Interviewer: The most distinctive residue of this site is a phenylalanine on a loop of the target, a phosphoesterase from a Candidatus Verstraetearchaeota archaeon. Our sequence may cover just one domain, and the starting design is a 74-residue minibinder.

Target: MLNARSLEKLKTLLILSDTHSTSLKQLPKQILDKLSEVDLVLHAGDHTEEGFYDELSSACKLYAVHGNMDSQELKHKLPRSLTIEVKGVKIGLTHPAEGGLPLGIEKRVISAFKDVDVIVYGHTHRASHSKRDNILLINPGSATGAFPALSKTYAILRVEDEKVSFEIIKV

Starting binder: QKPFEEMSLEEKLEVLRSFRPDEVDDPEFFEFLERLARELRRAGLPGAEAEFREILRELGQEELAEAFEEWRAQ

Computed backbone of the complex, before any changes:
């Protein structure tokens, strides 16, 4: 037997990063259409302009961090990283702009958090996922295909009863 | 290892050339590539841009070399 409360236990998150845009309309239509369909949106940094951020924030429930290419206003407004909890799943969000070769970007993002189940990060513009130390690492890539991305990508994260599933989607 | 921001442009291009073909799908490659590409676009140095594209082609990344050329002109 399923009722409305059982259906509300599933939360769907849209995961975006590295949009490098001035306005929301620069996002692919496929992604724009999802803004009203998901429970919340995570943006892993490099928006890069306040206009894009303001429009996105007005269109959905948003958690965002700043990236290295974000305007100074966004760097002032947004944290470098944050943690949220959704249906018992702890999610870290960060843009690992500091460091360089050969520091291992995954080790850097893990060290930024304590006691998380999932880390969403940006910066490389390439969609990827891995599991390390029982932590799921997701990079959604660039939603607008900003170089060096060769395609436009985003991720969907589904969370229910402390369980998580995801998919990375090419536009 | 020397931080990216402390490297000269010549040193950055040398690092890019040192990547192996089996490393071009690694997140570290794309992190380095993104940072160097933006520096080159900002600086507008045709010789360095040409070398950057040449290195990408040597790594088997012809599509990236073409994408860089289109991207930098924007």
């Amino acid at each position: 037997m399923l009722n409305a409360r059982s259906l509300e236990k599933l939360k769907t998150l849209l995961i975006l990063s590295d949009t490098h845009s001035t306005s929301l309309k620069q996002l692919p239509k496929q992604i724009l259409d999802k803004l009203s369909e998901v429970d919340l949106v995570l943006h892993a940094g490099d928006h890069t302009e306040e206009g894009f951020y303001d429009e996105l924030s007005s269109a959905c429930k948003l958690y965002a961090v700043h990236g290295n290419m974000d305007s100074q206003e966004l760097k002032h407004k947004l944290p470098r990283s944050l943690t949220i909890e959704v249906k018992g799943v702890k999610i870290g969000l960060t843009h690992p702009a500091e460091g360089g070769l050969p520091l291992g970007i995954e080790k850097r993002v893990i060290s930024a958090f304590k006691d998380v189940d999932v880390i969403v990060y940006g910066h490389t513009h390439r969609a990827s996922h891995s599991k390390r130390d029982n932590i799921l690492l997701i990079n959604p890539g660039s939603a607008t295909g900003a170089f060096p991305a060769l395609s436009k990508t985003y991720a969907i994260l589904r969370v229910e009863d402390e369980k998580v599933s995801f998919e990375i989607i090419k536009v | 290892q020397k931080p990216f921001e402390e490297m000269s442009l010549e040193e950055k291009l040398e690092v890019l050339r040192s990547f192996r073909p089996d490393e071009v799908d690694d997140p570290e490659f794309f992190e380095f590539l993104e940072r160097l590409a933006r520096e080159l676009r900002r600086a507008g140095l045709p010789g360095a841009e040409a070398e950057f594209r040449e290195i990408l082609r040597e790594l088997g990344q012809e599509e990236l070399a073409e994408a860089f050329e289109e991207w930098r002109a924007q």

How do they meet?

Designer: That residue is the target's Phe147, and the binder's Ala37, Phe52, Ala67, Phe68 and Trp71 gather around it. The binder's second helix runs past the target's Pro148, His123, His125 and Ile105, while its fourth reaches Leu150. Nothing here is measured in a lab: the structures are computed, and each effect is judged from the predicted interface. Every mutant is compared with the parent sequence, meaning the best design so far.

Interviewer: Does V24T favour or disfavour complex formation?

Designer: Neither, in the prediction, so the parent sequence stays. Position 24 lies in a binder loop, where neither valine nor the similarly shaped threonine makes lasting contact with the target. Elsewhere, the binder's Arg38 loses its hydrogen bond to the target's His20, at no apparent cost.

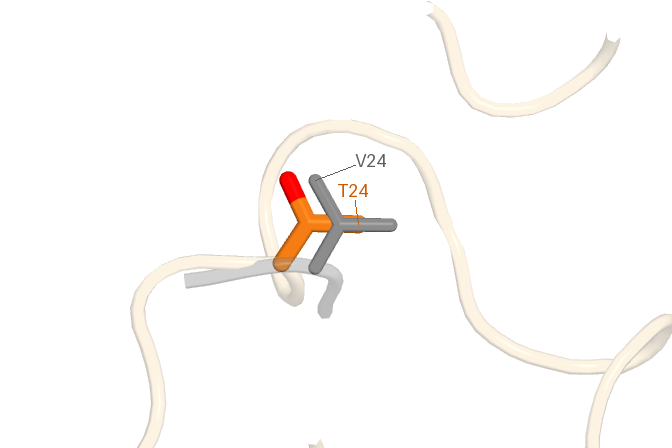
V24T, with no target residue near enough to draw; close-ups show old side chains in gray, new ones in orange and target residues in blue. In every panel, a dashed line is a polar contact in that particular model; the text follows the consensus of the predictions, so the two can differ.

Interviewer: Is the L33F mutant a weaker or stronger partner?

Designer: Weaker, the model suggests, and we keep leucine. Leu33, in the binder's second helix, rests against the target's Pro148. With phenylalanine the binder has no reliable placement. The ring is still hydrophobic, so its bulk or shape may be the difficulty.

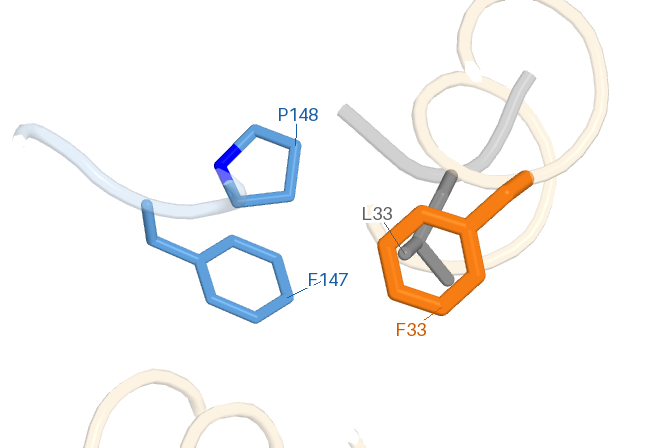
L33F beside the target's Phe147 and Pro148.

Interviewer: How would you characterise E31G+L64I?

Designer: Impaired binding is predicted, so neither change stays. The binder's Glu31 forms a salt bridge with the target's Arg108 and a hydrogen bond with His123. Glycine gives up both, although the binder's Glu28 picks up Arg108. In the fourth helix, isoleucine at 64 keeps the target's Leu150 but trades Pro148 for Phe147. The lost polar contacts are a plausible cause, but the changes can't be separated.

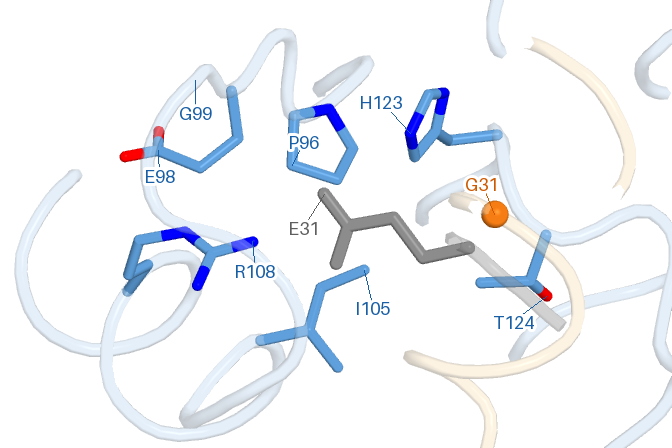
E31G with the target's Ile105, Arg108, His123 and Thr124.

Interviewer: Say we engineer in E34P. Gain, loss or no real change?

Designer: A predicted loss, and it is dropped. The binder's Glu34 lies against the target's His125 and Pro148, close to the like charge of Asp46. Proline removes that repulsion but retains only Pro148, and a new salt bridge from the binder's Arg35 to the target's Glu98 doesn't compensate. Proline lacks a backbone amide hydrogen, so it may disturb the second helix.

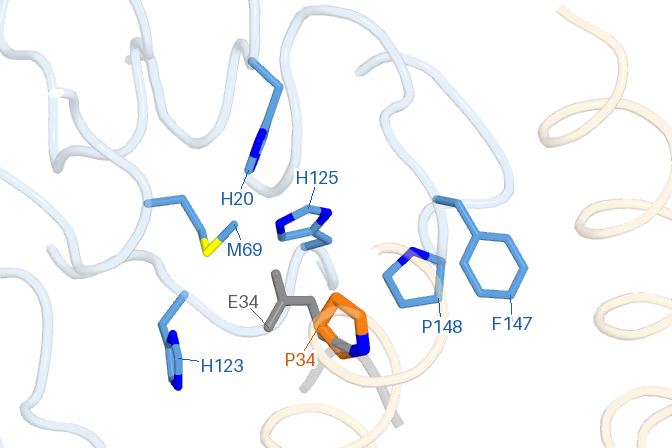
E34P with the target's His123, His125, Phe147 and Pro148.

Interviewer: After F30D+L33N, how well does it bind?

Designer: Probably far less well, by the prediction, so the parent sequence stands. The binder's Phe30 spans the target's Thr124, Arg126 and Pro148, and Leu33 shares that proline. The mutant has no dependable pose. Two smaller polar side chains presumably cover this patch poorly, though either could be responsible.

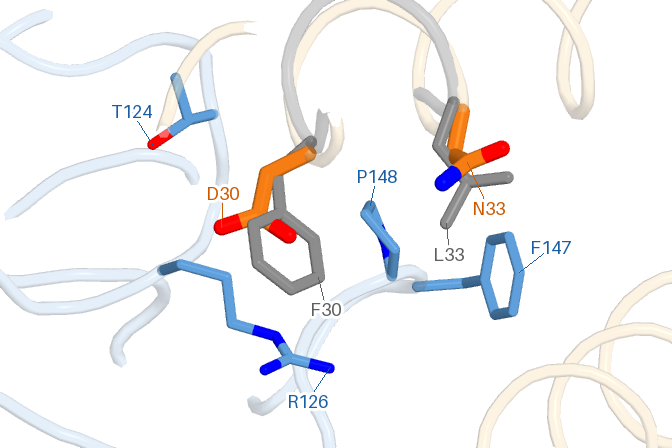
F30D+L33N overlaid on the parent's pose, with the target's Thr124, Arg126, Phe147 and Pro148.

Interviewer: Is complex formation favoured by R35E?

Designer: Strongly disfavoured, as modelled, and arginine stays. Arg35, in the binder's second helix, leans on the target's His123. With glutamate, no convincing complex emerges. The charge reversal may matter, but that contact alone doesn't explain so large an effect.

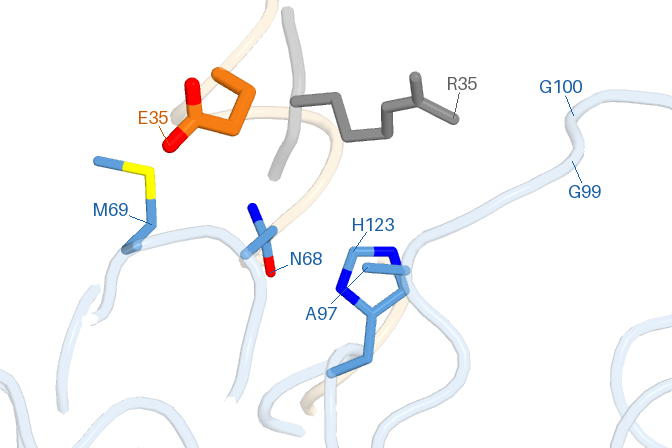
R35E overlaid on the parent's pose, with the target's Asn68, Met69, Ala97 and His123.

Interviewer: Does L33Q make a weaker or stronger partner?

Designer: Much weaker, the prediction says, so it is discarded. The binder's leucine contact with the target's Pro148 gives way to an uncertain pose. Glutamine is roughly leucine's size but polar. Taken with the phenylalanine result, this suggests the position needs both hydrophobicity and a particular shape.

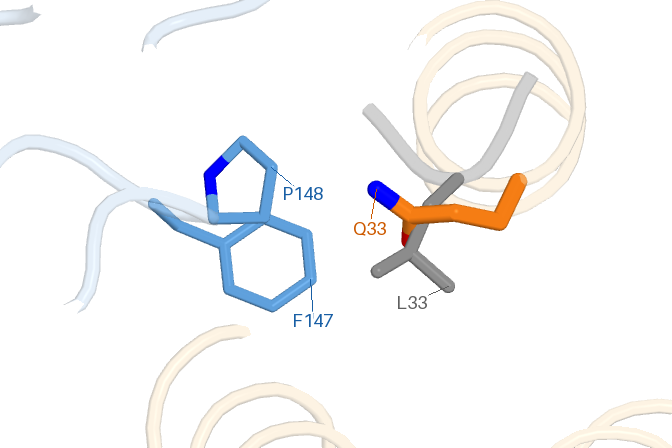
L33Q beside the target's Phe147 and Pro148.

Interviewer: What is the outcome of Q1F+L64F?

Designer: Severely impaired binding is predicted, and both are set aside. Gln1, at the binder's tip, touches the target's Pro102, while the binder's Leu64 fits against Pro148 and Leu150. The model can't place the mutant with confidence. A ring at 64 might crowd the interface, but the change at the tip could also contribute.

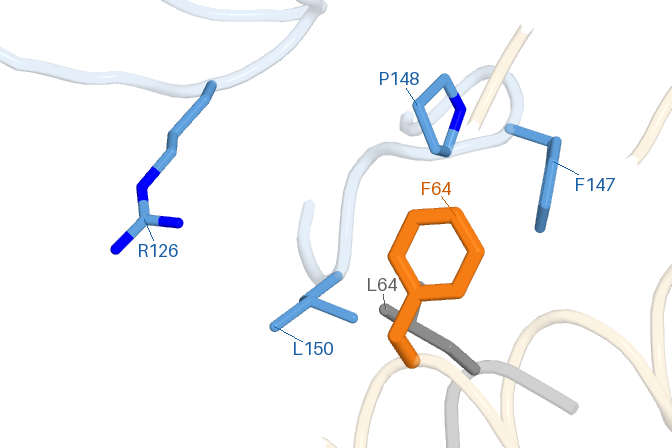
L64F with the target's Arg126, Phe147, Pro148 and Leu150.

Interviewer: Suppose we introduce E63F. Gain or loss?

Designer: A large computed loss, so glutamate remains. Glu63, in the binder's fourth helix, lies against the target's Leu150. Phenylalanine might seem a natural neighbour for leucine, yet the mutant finds no clear pose. The contacts don't reveal why.

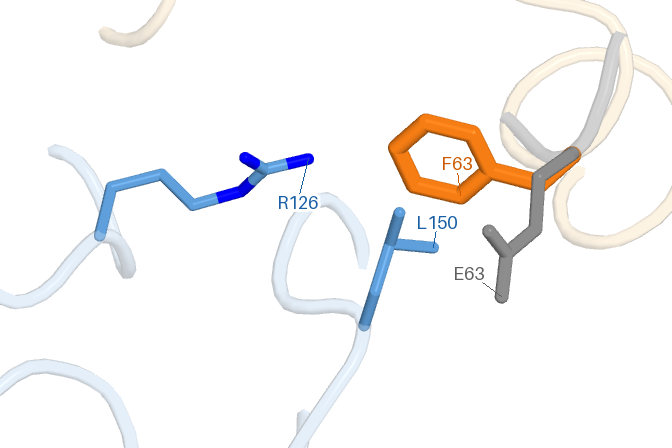
E63F overlaid on the parent's pose, with the target's Arg126 and Leu150.

Interviewer: How well does it bind after F32V?

Designer: Probably better, the model says, and this becomes the parent sequence. Phe32, in the binder's second helix, sits against the target's Leu101, which valine only grazes. The binder's Arg35 gains a hydrogen bond to the backbone of the target's Ala97, though it also nears the positive Arg108, and the binder's Arg38 lets go of the target's His20. Perhaps the smaller side chain lets the helix settle more comfortably.

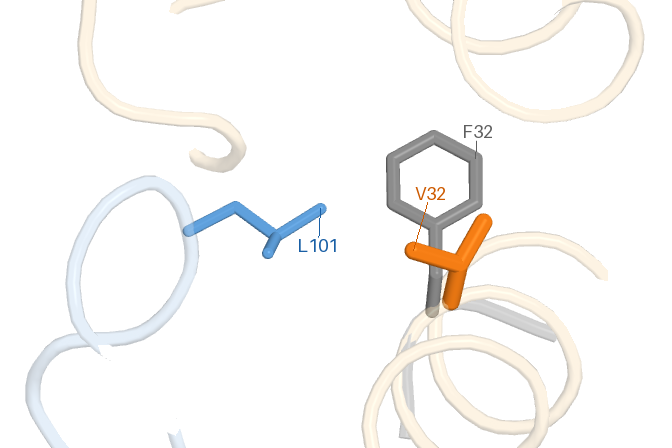
F32V beside the target's Leu101.

Interviewer: Does D25F favour or disfavour the complex?

Designer: It is predicted to disfavour it strongly, so we keep aspartate. In the parent sequence, Asp25 reaches from a binder loop to form a salt bridge with the target's Arg126. Phenylalanine can't supply that charge, and the pose becomes uncertain. The pairing may help anchor this edge.

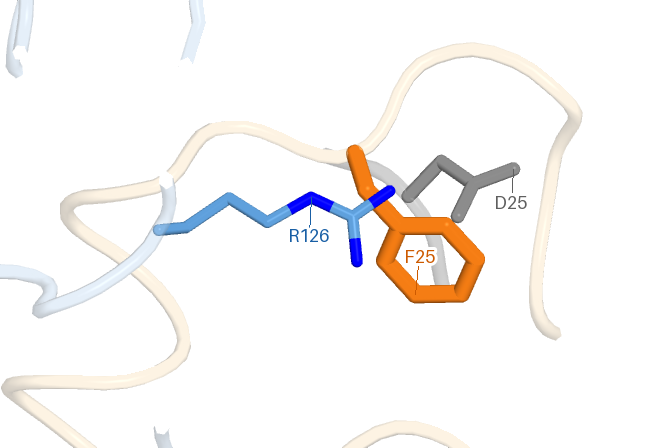
D25F overlaid on the parent's pose, with the target's Arg126.

Interviewer: Is F52L a stronger or weaker partner?

Designer: Far weaker, it appears from the model, and it isn't carried forward. Phe52 is the third helix's contribution to the binder's pocket around the target's Phe147. With leucine there is no trustworthy pose. The aromatic ring may be needed to fill out that pocket or support the helices forming it.

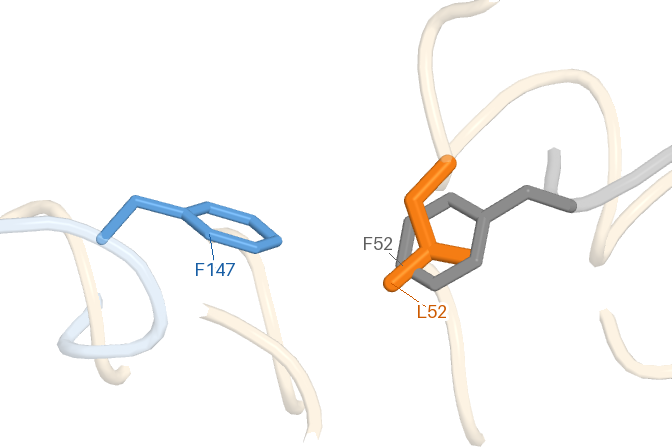
F52L overlaid on the parent's pose, with the target's Phe147.

Interviewer: How would you describe binding with A67R?

Designer: Impaired, in the prediction, so alanine stays. Ala67, in the binder's fourth helix, touches the target's Phe147. Arginine keeps that contact, reaches Leu150 and hydrogen-bonds to the backbone of Ala149 and Leu150. The binder's Glu28 also gains a bond to the target's Gly104 backbone. These additions don't explain the decline; possibly a long, charged side chain is costly beside a hydrophobic pocket.

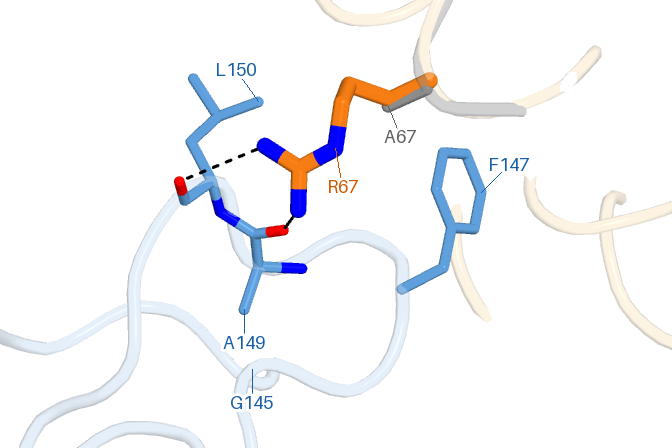
A67R with the target's Gly145, Phe147, Ala149 and Leu150.

Interviewer: Say we build in L33K+W71Q. Gain, loss or neither?

Designer: A heavy predicted loss, leaving the parent sequence as it is. The binder's Leu33 meets the target's Pro148, and Trp71, in the fourth helix, meets Phe147. With both made polar, no well-defined complex is modelled. That fits the other changes at 33, so it says little about Trp71 alone.

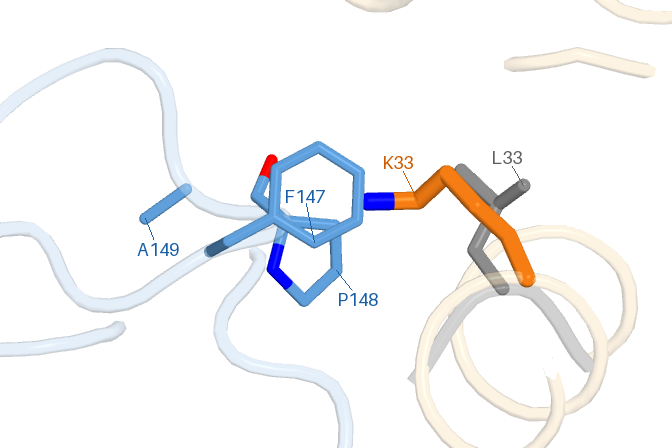
L33K overlaid on the parent's pose, with the target's Phe147, Pro148 and Ala149.

Interviewer: After E34V, how well does it bind?

Designer: Better, the prediction indicates, and it joins F32V in the parent sequence. Valine keeps glutamate's contacts with the target's His125 and Pro148 without putting negative charge near Asp46. Unlike proline, it also retains the backbone amide hydrogen, so it probably relieves repulsion with less disturbance to the helix. The binder's Gln1, Val32 and Arg38 now engage the target's Pro102, Leu101 and His20, respectively.

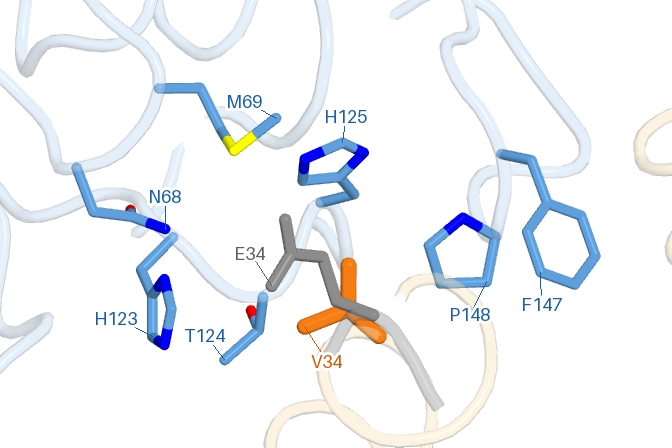
E34V with the target's His123, Thr124, His125, Phe147 and Pro148.

Interviewer: Is complex formation favoured or disfavoured by K2F+V34H?

Designer: Sharply disfavoured, as computed, and neither is kept. Lys2, in the binder's opening loop, brushes the target's Leu101 and Pro102, whereas phenylalanine makes no steady contact. Histidine at 34 keeps valine's contacts and adds a hydrogen bond to the target's Phe147 backbone. Other contacts reshuffle: the binder's Phe4 replaces Gln1 on the target's Pro102, Glu28 gains contacts, and Val32 and Arg35 each lose one. Neither change can be singled out.

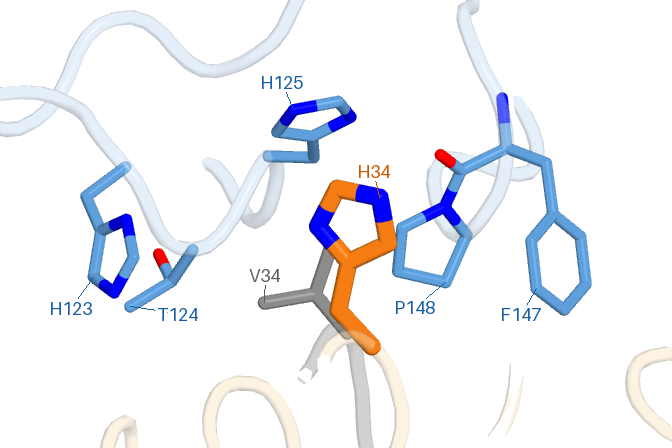
V34H with the target's His123, His125, Phe147 and Pro148.

Interviewer: Does E28D+A37G give a weaker or stronger partner?

Designer: Stronger, the model suggests, and both enter the parent sequence. The binder's Glu28 touches the target's Gly104 and hydrogen-bonds to the Ile105 backbone. The shorter aspartate bonds to both backbones and lies against Leu103. Gly37, further along the same helix, has only a glancing contact with the target's Phe147 where alanine packed, while the binder's Phe52 gains contact with that ring. The binder's Val32 and Arg38 lose the target's Leu101 and His20. Better backbone bonding or extra room could explain the gain, so the credit belongs to the pair.

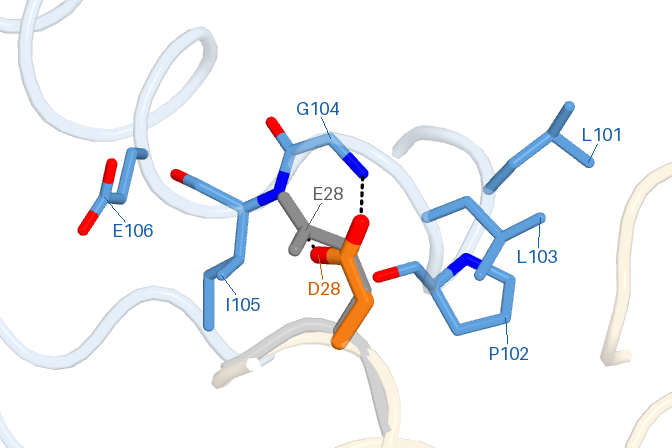
E28D with the target's loop and helix residues from Leu101 to Glu106.

Interviewer: How would you characterise F30I?

Designer: Greatly impaired binding is predicted, so phenylalanine stays. In this parent sequence, the binder's Phe30 bridges the target's Arg126 and Pro148. Isoleucine touches Thr124 and Arg126 but misses Pro148. The pose shifts, and the binder's Asp28 and Glu31 lose their contacts with the target's Ile105, which the binder's Pro27 picks up. The ring's reach probably helps position the whole helix.

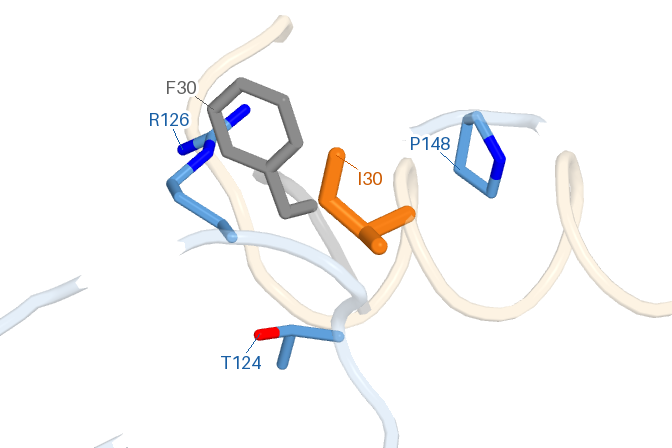
F30I with the target's Thr124, Arg126 and Pro148.

Interviewer: Which design comes out best overall?

Designer: The one carrying E28D+F32V+E34V+A37G. Its interface is modelled with confidence, and its predicted binding is far better than the starting design's.

Final binder: QKPFEEMSLEEKLEVLRSFRPDEVDDPDFFEVLVRLGRELRRAGLPGAEAEFREILRELGQEELAEAFEEWRAQ

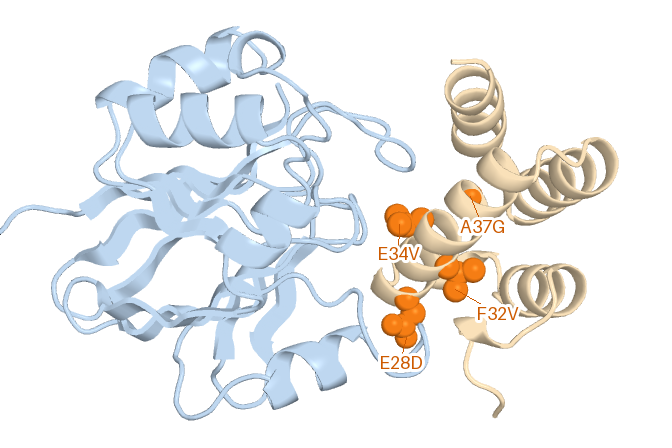
The final complex, with the target pale blue, the binder pale orange and side chains that differ from the start as orange spheres.

Interviewer: What does this target want from a binder?

Designer: The predictions favour a hydrophobic enclosure for the target's Phe147 and Pro148. On the binder, that means phenylalanine at 30 and 52, leucine at 33 and a small residue at 67. Leu64, Phe68 and Trp71 complete it, though none is tested alone. Valine suits 34, where it packs without repelling the target's Asp46, which forms a salt bridge with the binder's Arg38 in the final model. Valine is also preferred to phenylalanine at 32, and Asp28 with Gly37 is favoured as a pair.

Around that core, the models favour acidic binder residues at 25 and 31, facing the target's Arg126 and Arg108, though the evidence for 31 comes from a double change. They also favour keeping Arg35 and Glu63, for less evident reasons. They argue against polar side chains at 33, proline or glutamate at 34, arginine at 67, and new aromatic rings at 25, 33 or 63.